# A nanobody against an NTF2-family protein from Verrucomicrobium

The target is a protein of the nuclear transport factor 2 family from Verrucomicrobium, or possibly one domain of it. Its binding site combines parts of helices with neighboring loops, offering both acidic and nonpolar side chains. The binder is a nanobody (VHH). All complexes described here are computer models, and all binding outcomes are predictions drawn from them rather than measurements.

Target sequence: MNATACEAPRPLPAHSPAELLANKYVAAMNSQNPDAVARCFDPDALVEDEHRRHTGTIQIHAWISEAFEKYHPMLDVRELTGGDGRITITGLVSGSFDGSPVMLQHQMEHDGWLITHLAIHPAE

Starting nanobody: DVQLVESGGGVVQPGGSLRLSCVASGYTVSTAWNGWYRQAPGKEREKVAHILPDGNTGYADSAKGRFTISRDESKNTVYLQMNSLRPEDTAAYYCRAHLWPLLRSYWGQGTLVTVSS

Backbone model:
């Protein structure tokens, strides 16, 4: 797959390393398993969520553990796009919070096997 | 106790090669994330390469095509083969292990690489 075009991000190729990583992340999130989520990340990875920064797997594990405990979020993926070391998961997140459900984008940078940067933003 | 001991650094001319070794104890190298970092004087430490338990590898752009990370389970050792060395590769090189069950990284003491004529 040639990802050098100047067009908008495209659907991830089936069975690509990027698609496999995205699916691993989604499965980990939907299993409510903080250890599985942490294993998706580079040891130096950064997560930006709710205007907070979480650096490294200890902070990332703590971040997602708290989110699972408070909100029990479930991610219903609507679109997977990417290219050039990026993945965007656009999906509906439901859970125990005001304003549920909400459409979010999980924007990732990765090295083909591990997430190096994750930013979570409202899609709407 | 997890310990990592680097060796193989030295002085080499531009275009030369070096192989760095990181002997691990307290864990099996094939069960962990292992990587090499470097830090030049006055700069932040940066990742150079890593190897995953399943054997897949990743490289910083500056290392691609020139450096190769590998491991030898029988010696419990991780290697960094550095070819086509340049003056900007001059740095202290550190190996790192990350053990996901512990969510903890361990670092070696570093080995110095100097590339100069």
């Amino acid at each position: 797959m040639n990802a050098t075009a100047c067009e908008a991000p495209r659907p991830l190729p089936a069975h690509s390393p990027a698609e496999l990583l995205a699916n691993k992340y989604v499965a980990a999130m939907n299993s409510q398993n903080p250890d599985a989520v942490a294993r998706c990340f580079d040891p130096d990875a950064l997560v930006e969520d709710e205007h907070r920064r979480h650096t490294g797997t200890i902070q990332i594990h703590a971040w997602i553990s708290e989110a699972f405990e408070k909100y029990h979020p479930m991610l219903d993926v609507r679109e997977l796009t990417g290219g050039d070391g990026r993945i965007t998961i656009t999906g509906l997140v439901s859970g125990s919070f005001d304003g549920s459900p909400v459409m979010l984008q999980h924007q990732m940078e990765h090295d083909g096997w591990l997430i190096t940067h994750l930013a979570i933003h409202p899609a709407e | 106790d997890v310990q990592l001991v680097e060796s193989g650094g030295g002085v080499v001319q531009p275009g030369g090669s070096l192989r760095l070794s990181c002997v691990a104890s307290g864990y099996t190298v094939s069960t962990a994330w292992n990587g090499w970092y470097r830090q030049a004087p006055g700069k932040e430490r940066e990742k150079v390469a890593h190897i995953l338990p399943d054997g897949n590898t990743g490289y910083a752009d500056s290392a691609k095509g020139r450096f190769t990370i590998s491991r030898d389970e029988s010696k419990n050792t991780v290697y960094l083969q550095m070819n086509s060395l340049r003056p900007e590769d001059t740095a202290a090189y550190y190996c790192r292990a990350h053990l996901w069950p512990l969510l903890r990284s361990y670092w070696g003491q570093g080995t110095l690489v100097t590339v100069s004529s």

Residues are numbered sequentially along each chain, without an antibody numbering scheme. At the start, the nanobody's CDR1 rests on target Pro43, and CDR2 on target Trp113 and Leu114. CDR3 reaches target Arg39, Pro43, Asp44, Thr57 and His61. From the binder's framework, Lys47 forms a salt bridge with target Asp42, and Tyr37 a hydrogen bond with target Asp44.

Each mutant is compared with its parent, the best design up to that point.

## Around target His61, Trp113 and Asp44

The first mutant has glycine in place of Leu103, a CDR3 residue that packs against target His61. As long as this mutation is included, the binder is predicted to underperform the parent by a wide margin. The model finds no reliable placement for it on the target. Glycine removes the nonpolar side chain and makes the backbone more flexible, and either effect could unseat the loop.

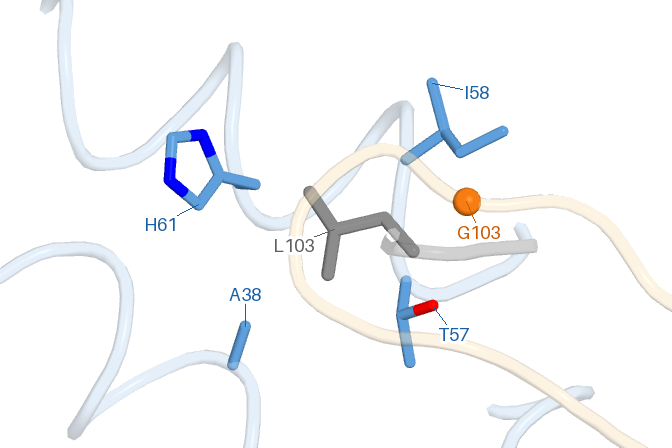
Glycine in place of binder Leu103 near target Ala38, Thr57, Ile58 and His61, with the old side chain in gray, the new residue in orange and the target's residues in blue. Throughout, dashed lines are the polar contacts of just the one model drawn; only those that persist from model to model count as bonds in the text.

In CDR2, Asn56 lies against target Trp113, and the next mutant has lysine in its place. In this variant, predicted recognition of the target is about equal to that of the parent, which is retained. Lysine rests on the same tryptophan. Its methylene groups can probably cover the ring about as well as asparagine does, and the added charge brings no evident benefit.

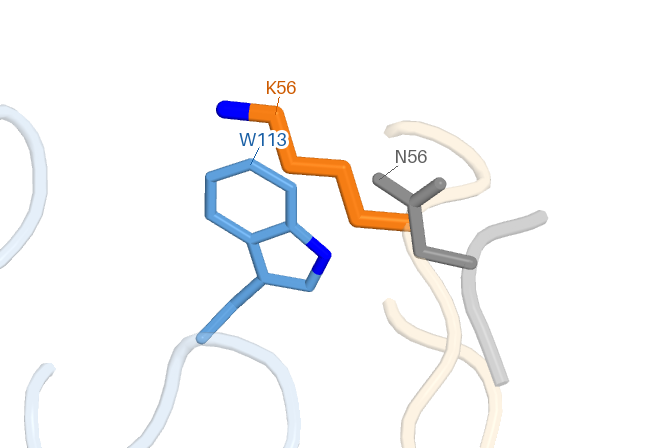
Lysine in place of binder Asn56, beside target Trp113.

Arg96 of CDR3 forms a salt bridge with target Asp44. With histidine in place of Arg96 on the binder, predicted binding is sharply down from the parent. The complex no longer takes up a dependable arrangement. Histidine is shorter and mostly uncharged at neutral pH, so it is probably unable to reach the carboxylate and balance its charge.

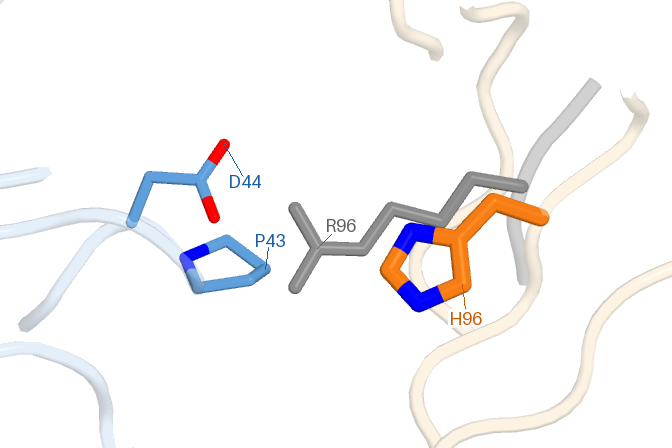
Histidine in place of binder Arg96, near target Pro43 and Asp44.

## Along CDR2 and CDR3

Another mutant carries valine in place of Gly58, a CDR2 residue that makes no lasting contact with the target. The predicted affinity conferred by valine far exceeds that of the parent, and this mutant becomes the new parent. Val58 packs against target Asp111, and contacts appear elsewhere too. Binder His50 hydrogen-bonds to Asp111, His98 packs against target Thr57, and Trp100 hydrogen-bonds to the backbone of target Ala38. Valine plausibly fills an empty space and stiffens its own strand, letting the whole binding face sit more closely.

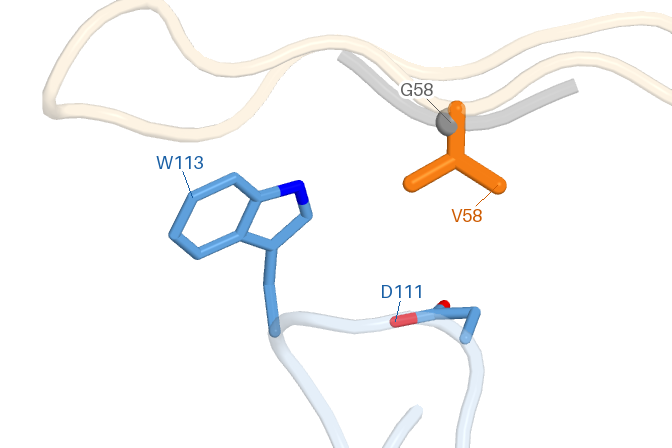
Valine in place of binder Gly58, near target Asp111 and Trp113.

His98 in CDR3 now packs against target Pro43 and Thr57, and hydrogen-bonds to that threonine. Judged against the parent, alanine in place of His98 is predicted to confer greatly diminished binding. No trustworthy docked structure emerges. The imidazole ring appears to link a target loop with a target helix, and a methyl group can supply neither its breadth nor its hydrogen bond.

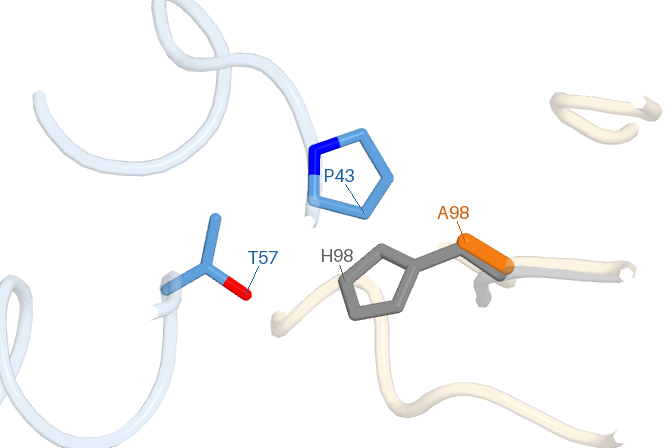
Alanine in place of binder His98, near target Pro43 and Thr57.

Further along CDR3, Pro101 has no persistent partner on the target. As long as serine stands in its place, the binder is expected to outbind the parent, so the mutation is carried forward alongside Val58. Serine makes no steady contact either, and the contacts leave the gain unexplained. One possibility is that removing the proline ring lets the loop adopt a more suitable shape.

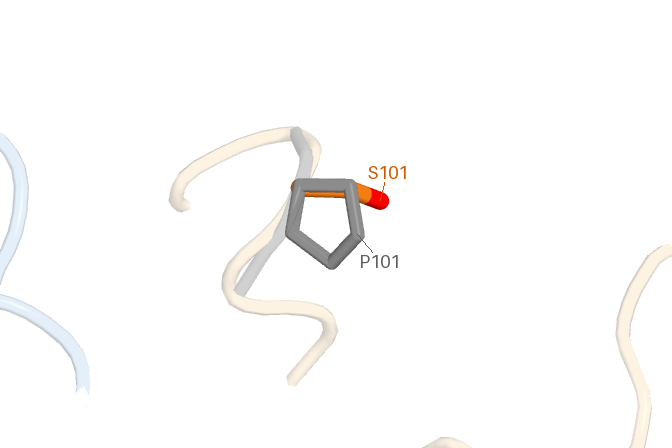
Serine in place of binder Pro101, with no target residue close enough to be drawn.

In this parent, binder Leu103 packs against target Thr57, Ile58 and His61. In the variant with methionine in place of Leu103, predicted recognition is poorer than in the parent, and leucine stays. Methionine keeps Thr57 and His61 but loses Ile58. A hydrogen bond that the parent makes from binder Trp100 to the backbone of target Phe41 also disappears. Nonpolar character alone seems insufficient here, as leucine's compact, branched end probably fits the helix better than a flexible, unbranched chain.

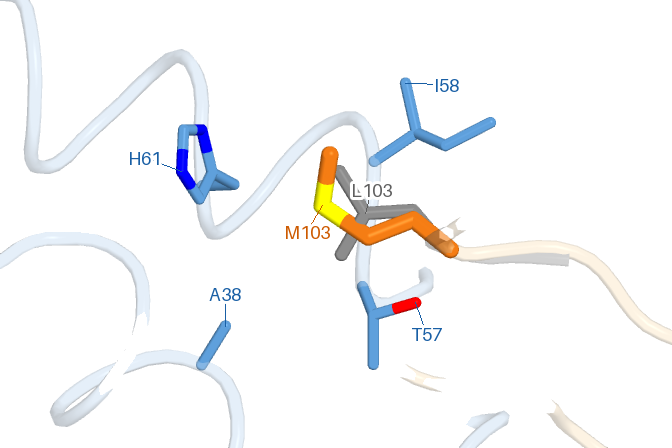
Methionine in place of binder Leu103, near target Ala38, Thr57, Ile58 and His61.

The nanobody has a Thr57 of its own, in CDR2, which only grazes target Trp113. With histidine in place of this threonine on the binder, predicted binding is essentially flat, and the parent is unchanged. Histidine's contact with Trp113 is just as marginal. The side chain likely lies too far toward the edge of the interface for the exchange to matter.

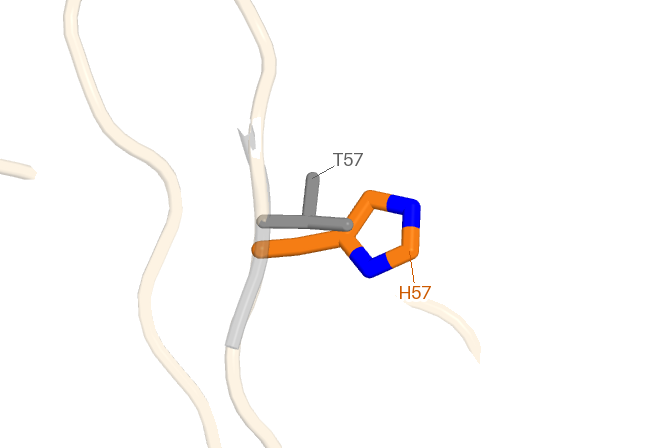
Histidine in place of binder Thr57, with no target residue near enough to be shown.

## The flanks of CDR3

The next mutant has glutamine in place of Arg96, the binder's salt-bridge partner for target Asp44. The computed affinity conferred by glutamine trails far behind that of the parent. Gln96 holds no stable contact with the target, although its amide can donate hydrogen bonds. Together with the histidine mutant, this suggests that Asp44 calls for both length and positive charge, and that polarity alone is no substitute.

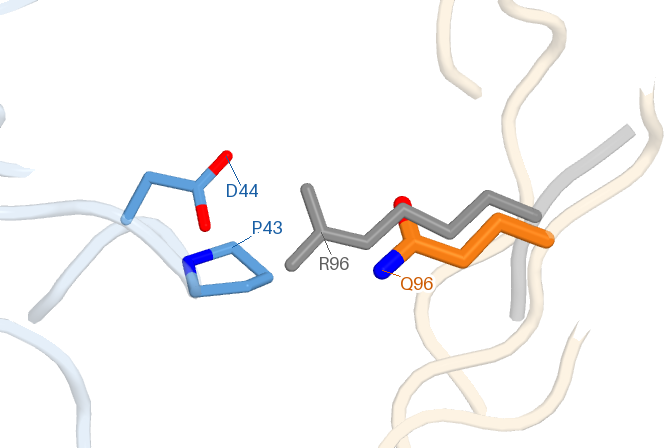
Glutamine in place of binder Arg96, near target Pro43 and Asp44.

Binder Leu103, seated on target Thr57, Ile58 and His61, is next exchanged for tyrosine. Judged against the parent, this mutation confers much weaker predicted binding. Tyr103 packs against His61 and hydrogen-bonds to it and to target Asp35, but gives up Thr57 and Ile58. The bond between binder Trp100 and the Phe41 backbone is lost, as it is with methionine. The ring is probably too large for leucine's niche, and the new polar contacts do not appear to repay the lost fit.

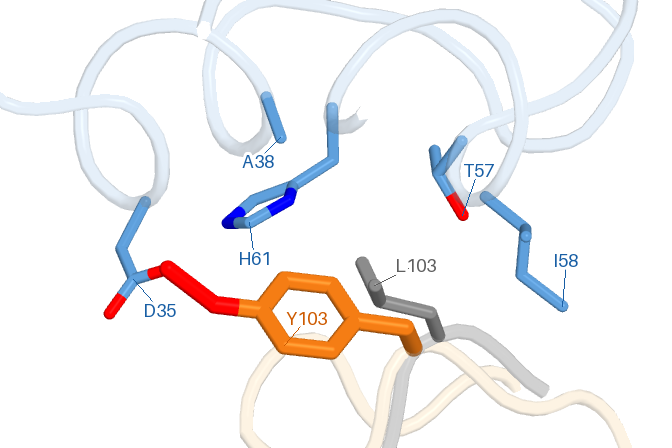
Tyrosine in place of binder Leu103, near target Asp35, Ala38, Thr57, Ile58 and His61.

Ser105, toward the end of CDR3, just brushes target Pro43. As long as the binder has arginine in place of Ser105, it is predicted to fall far short of the parent. The model cannot position this mutant with any certainty. Although target Asp44 is nearby, there may be too little room for so long a side chain.

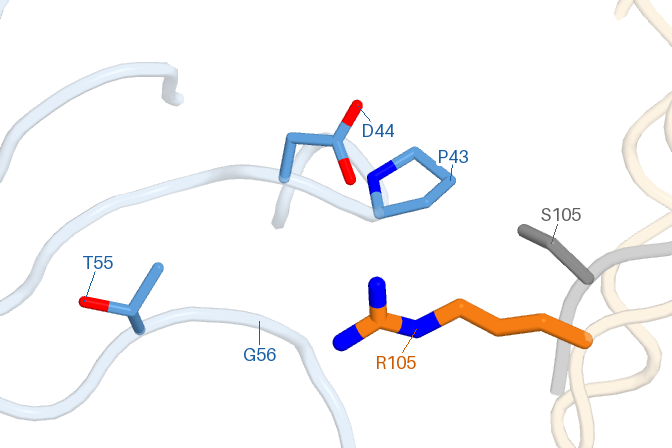
Arginine in place of binder Ser105, near target Pro43, Asp44, Thr55 and Gly56.

Another mutant puts leucine in place of the same lightly touching Ser105. In this variant, modeled recognition of the target is much poorer than in the parent. Leucine makes no lasting contact itself, while binder His98 loses its hydrogen bond to target Thr57, and Trp100 loses both its bond to the Phe41 backbone and its packing on target Leu114. Since a charged and a nonpolar replacement both do badly, the likely cause is bulk that displaces CDR3, or the loss of a role for serine in shaping the loop.

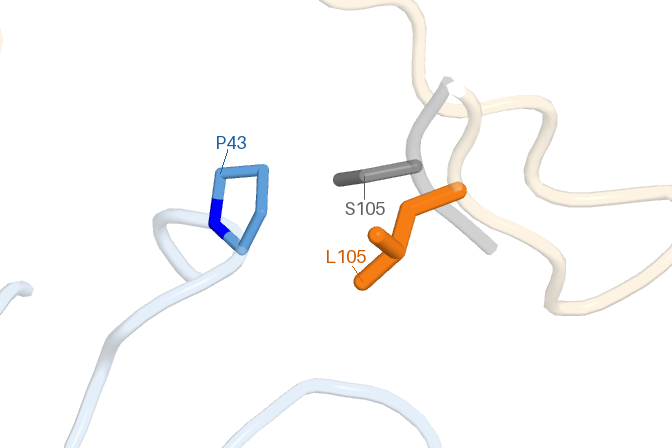
Leucine in place of binder Ser105, beside target Pro43.

## Around target Arg39, Pro43 and Leu114

Binder Trp100 hydrogen-bonds to the backbone of target Ala38 and Phe41, and packs against Arg39 and Leu114. With tyrosine in place of Trp100 on the binder, predicted binding is up, and this mutant becomes the parent. Tyr100 keeps the Phe41 bond and the Arg39 contact, and packs against target Ala38 and Thr57. It gives up Leu114 and the hydrogen bond to Ala38. The smaller ring may nestle more closely between the helical residues, with its hydroxyl well suited to meeting the backbone.

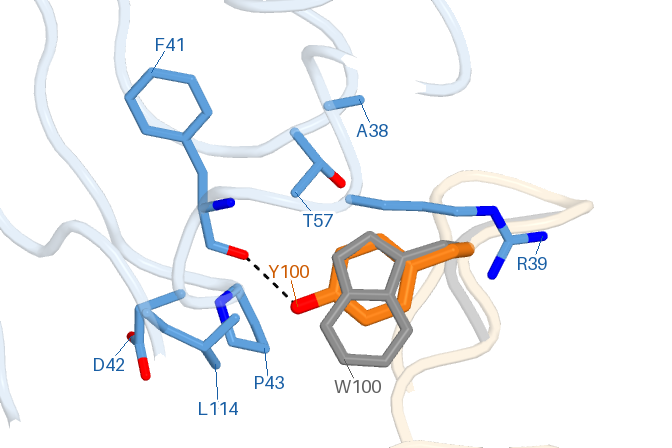
Tyrosine in place of binder Trp100, among target Ala38, Arg39, Phe41, Asp42, Pro43, Thr57 and Leu114.

In CDR1, Trp33 lies on target Pro43. The expected affinity conferred by leucine in place of Trp33 roughly equals that of the parent, so tryptophan is kept. Leu33 packs against both Pro43 and target Leu114. Elsewhere, binder Lys47 gains a salt bridge with target Asp111, binder Thr57 a backbone hydrogen bond with Trp113, and Arg96 a contact with Pro43. These additions may merely offset the loss of tryptophan's broad surface.

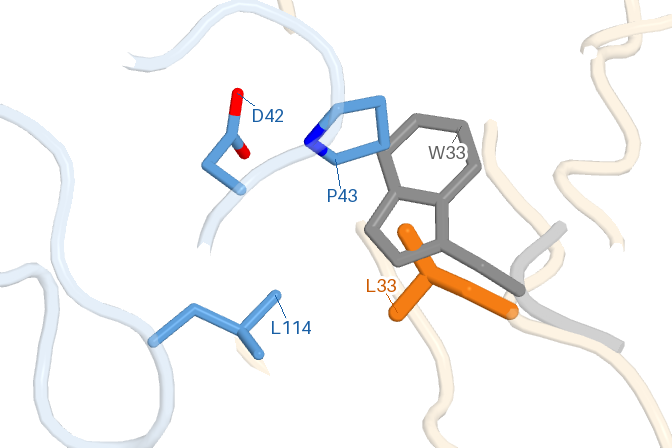
Leucine in place of binder Trp33, near target Asp42, Pro43 and Leu114.

Leu52 in CDR2 packs against target Trp113 and Leu114. Judged against the parent, tyrosine in place of Leu52 is predicted to confer greatly reduced binding, and it is not adopted. Tyr52 retains both contacts and hydrogen-bonds to target Asp111, as does binder His50, whose earlier bond is absent from this parent. The contacts therefore do not account for the drop. The larger ring may strain the fit, or it may be costly to strip water from the hydroxyl and the carboxylate.

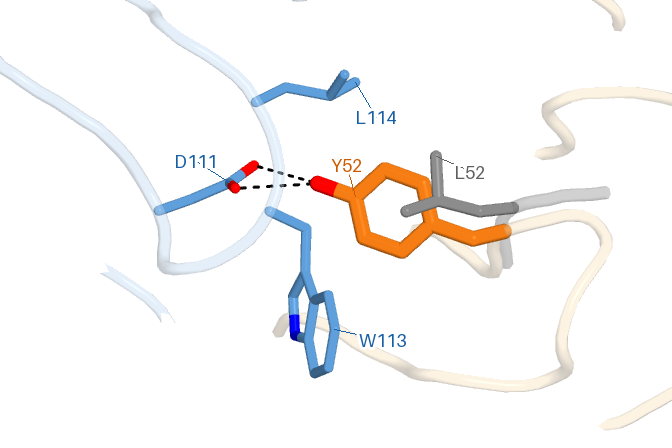
Tyrosine in place of binder Leu52, near target Asp111, Trp113 and Leu114.

## The assembled interface

The best design overall has valine in place of Gly58, tyrosine in place of Trp100 and serine in place of Pro101. It is predicted to bind far better than the starting nanobody, and its interface is modeled with confidence.

Final nanobody: DVQLVESGGGVVQPGGSLRLSCVASGYTVSTAWNGWYRQAPGKEREKVAHILPDGNTVYADSAKGRFTISRDESKNTVYLQMNSLRPEDTAAYYCRAHLYSLLRSYWGQGTLVTVSS

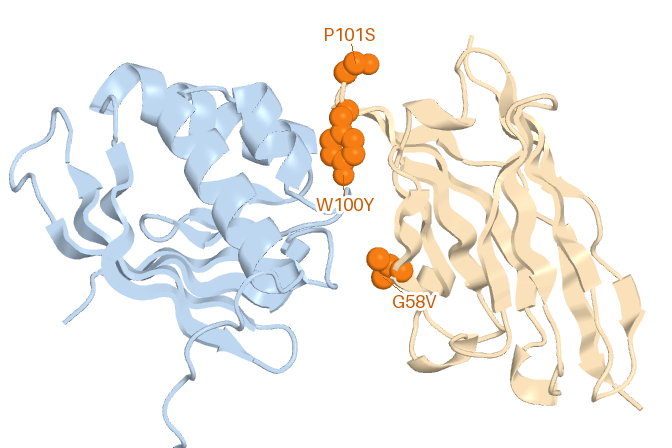
The whole final complex, with the target in pale blue, the binder in pale orange and the side chains that differ from the start as orange spheres.

## What the target wants from a binder

The predictions favor a closely fitted CDR3. They call for a long, positive arginine at binder position 96 opposite target Asp44, and histidine at 98 spanning target Pro43 and Thr57. Tyrosine is preferred to tryptophan at 100, beside target Ala38, Arg39 and the Phe41 backbone. Position 103 is best served by leucine against target Thr57, Ile58 and His61. Serine is favored over proline at 101, and the small serine at 105 should be kept.

In CDR2, the models favor valine at 58 against target Asp111 and leucine at 52 against Trp113 and Leu114. Binder positions 56 and 57 tolerate the polar replacements tried, and position 33 accepts either tryptophan or leucine over Pro43. Framework Lys47 still pairs with target Asp42, though its importance is untested.

The predictions argue against removing the charge at 96, trimming 98 or 103, and putting bulkier side chains at 52, 103 or 105. Added hydrogen bonds, such as those made by tyrosine at 52 or 103, are no assurance of better predicted binding.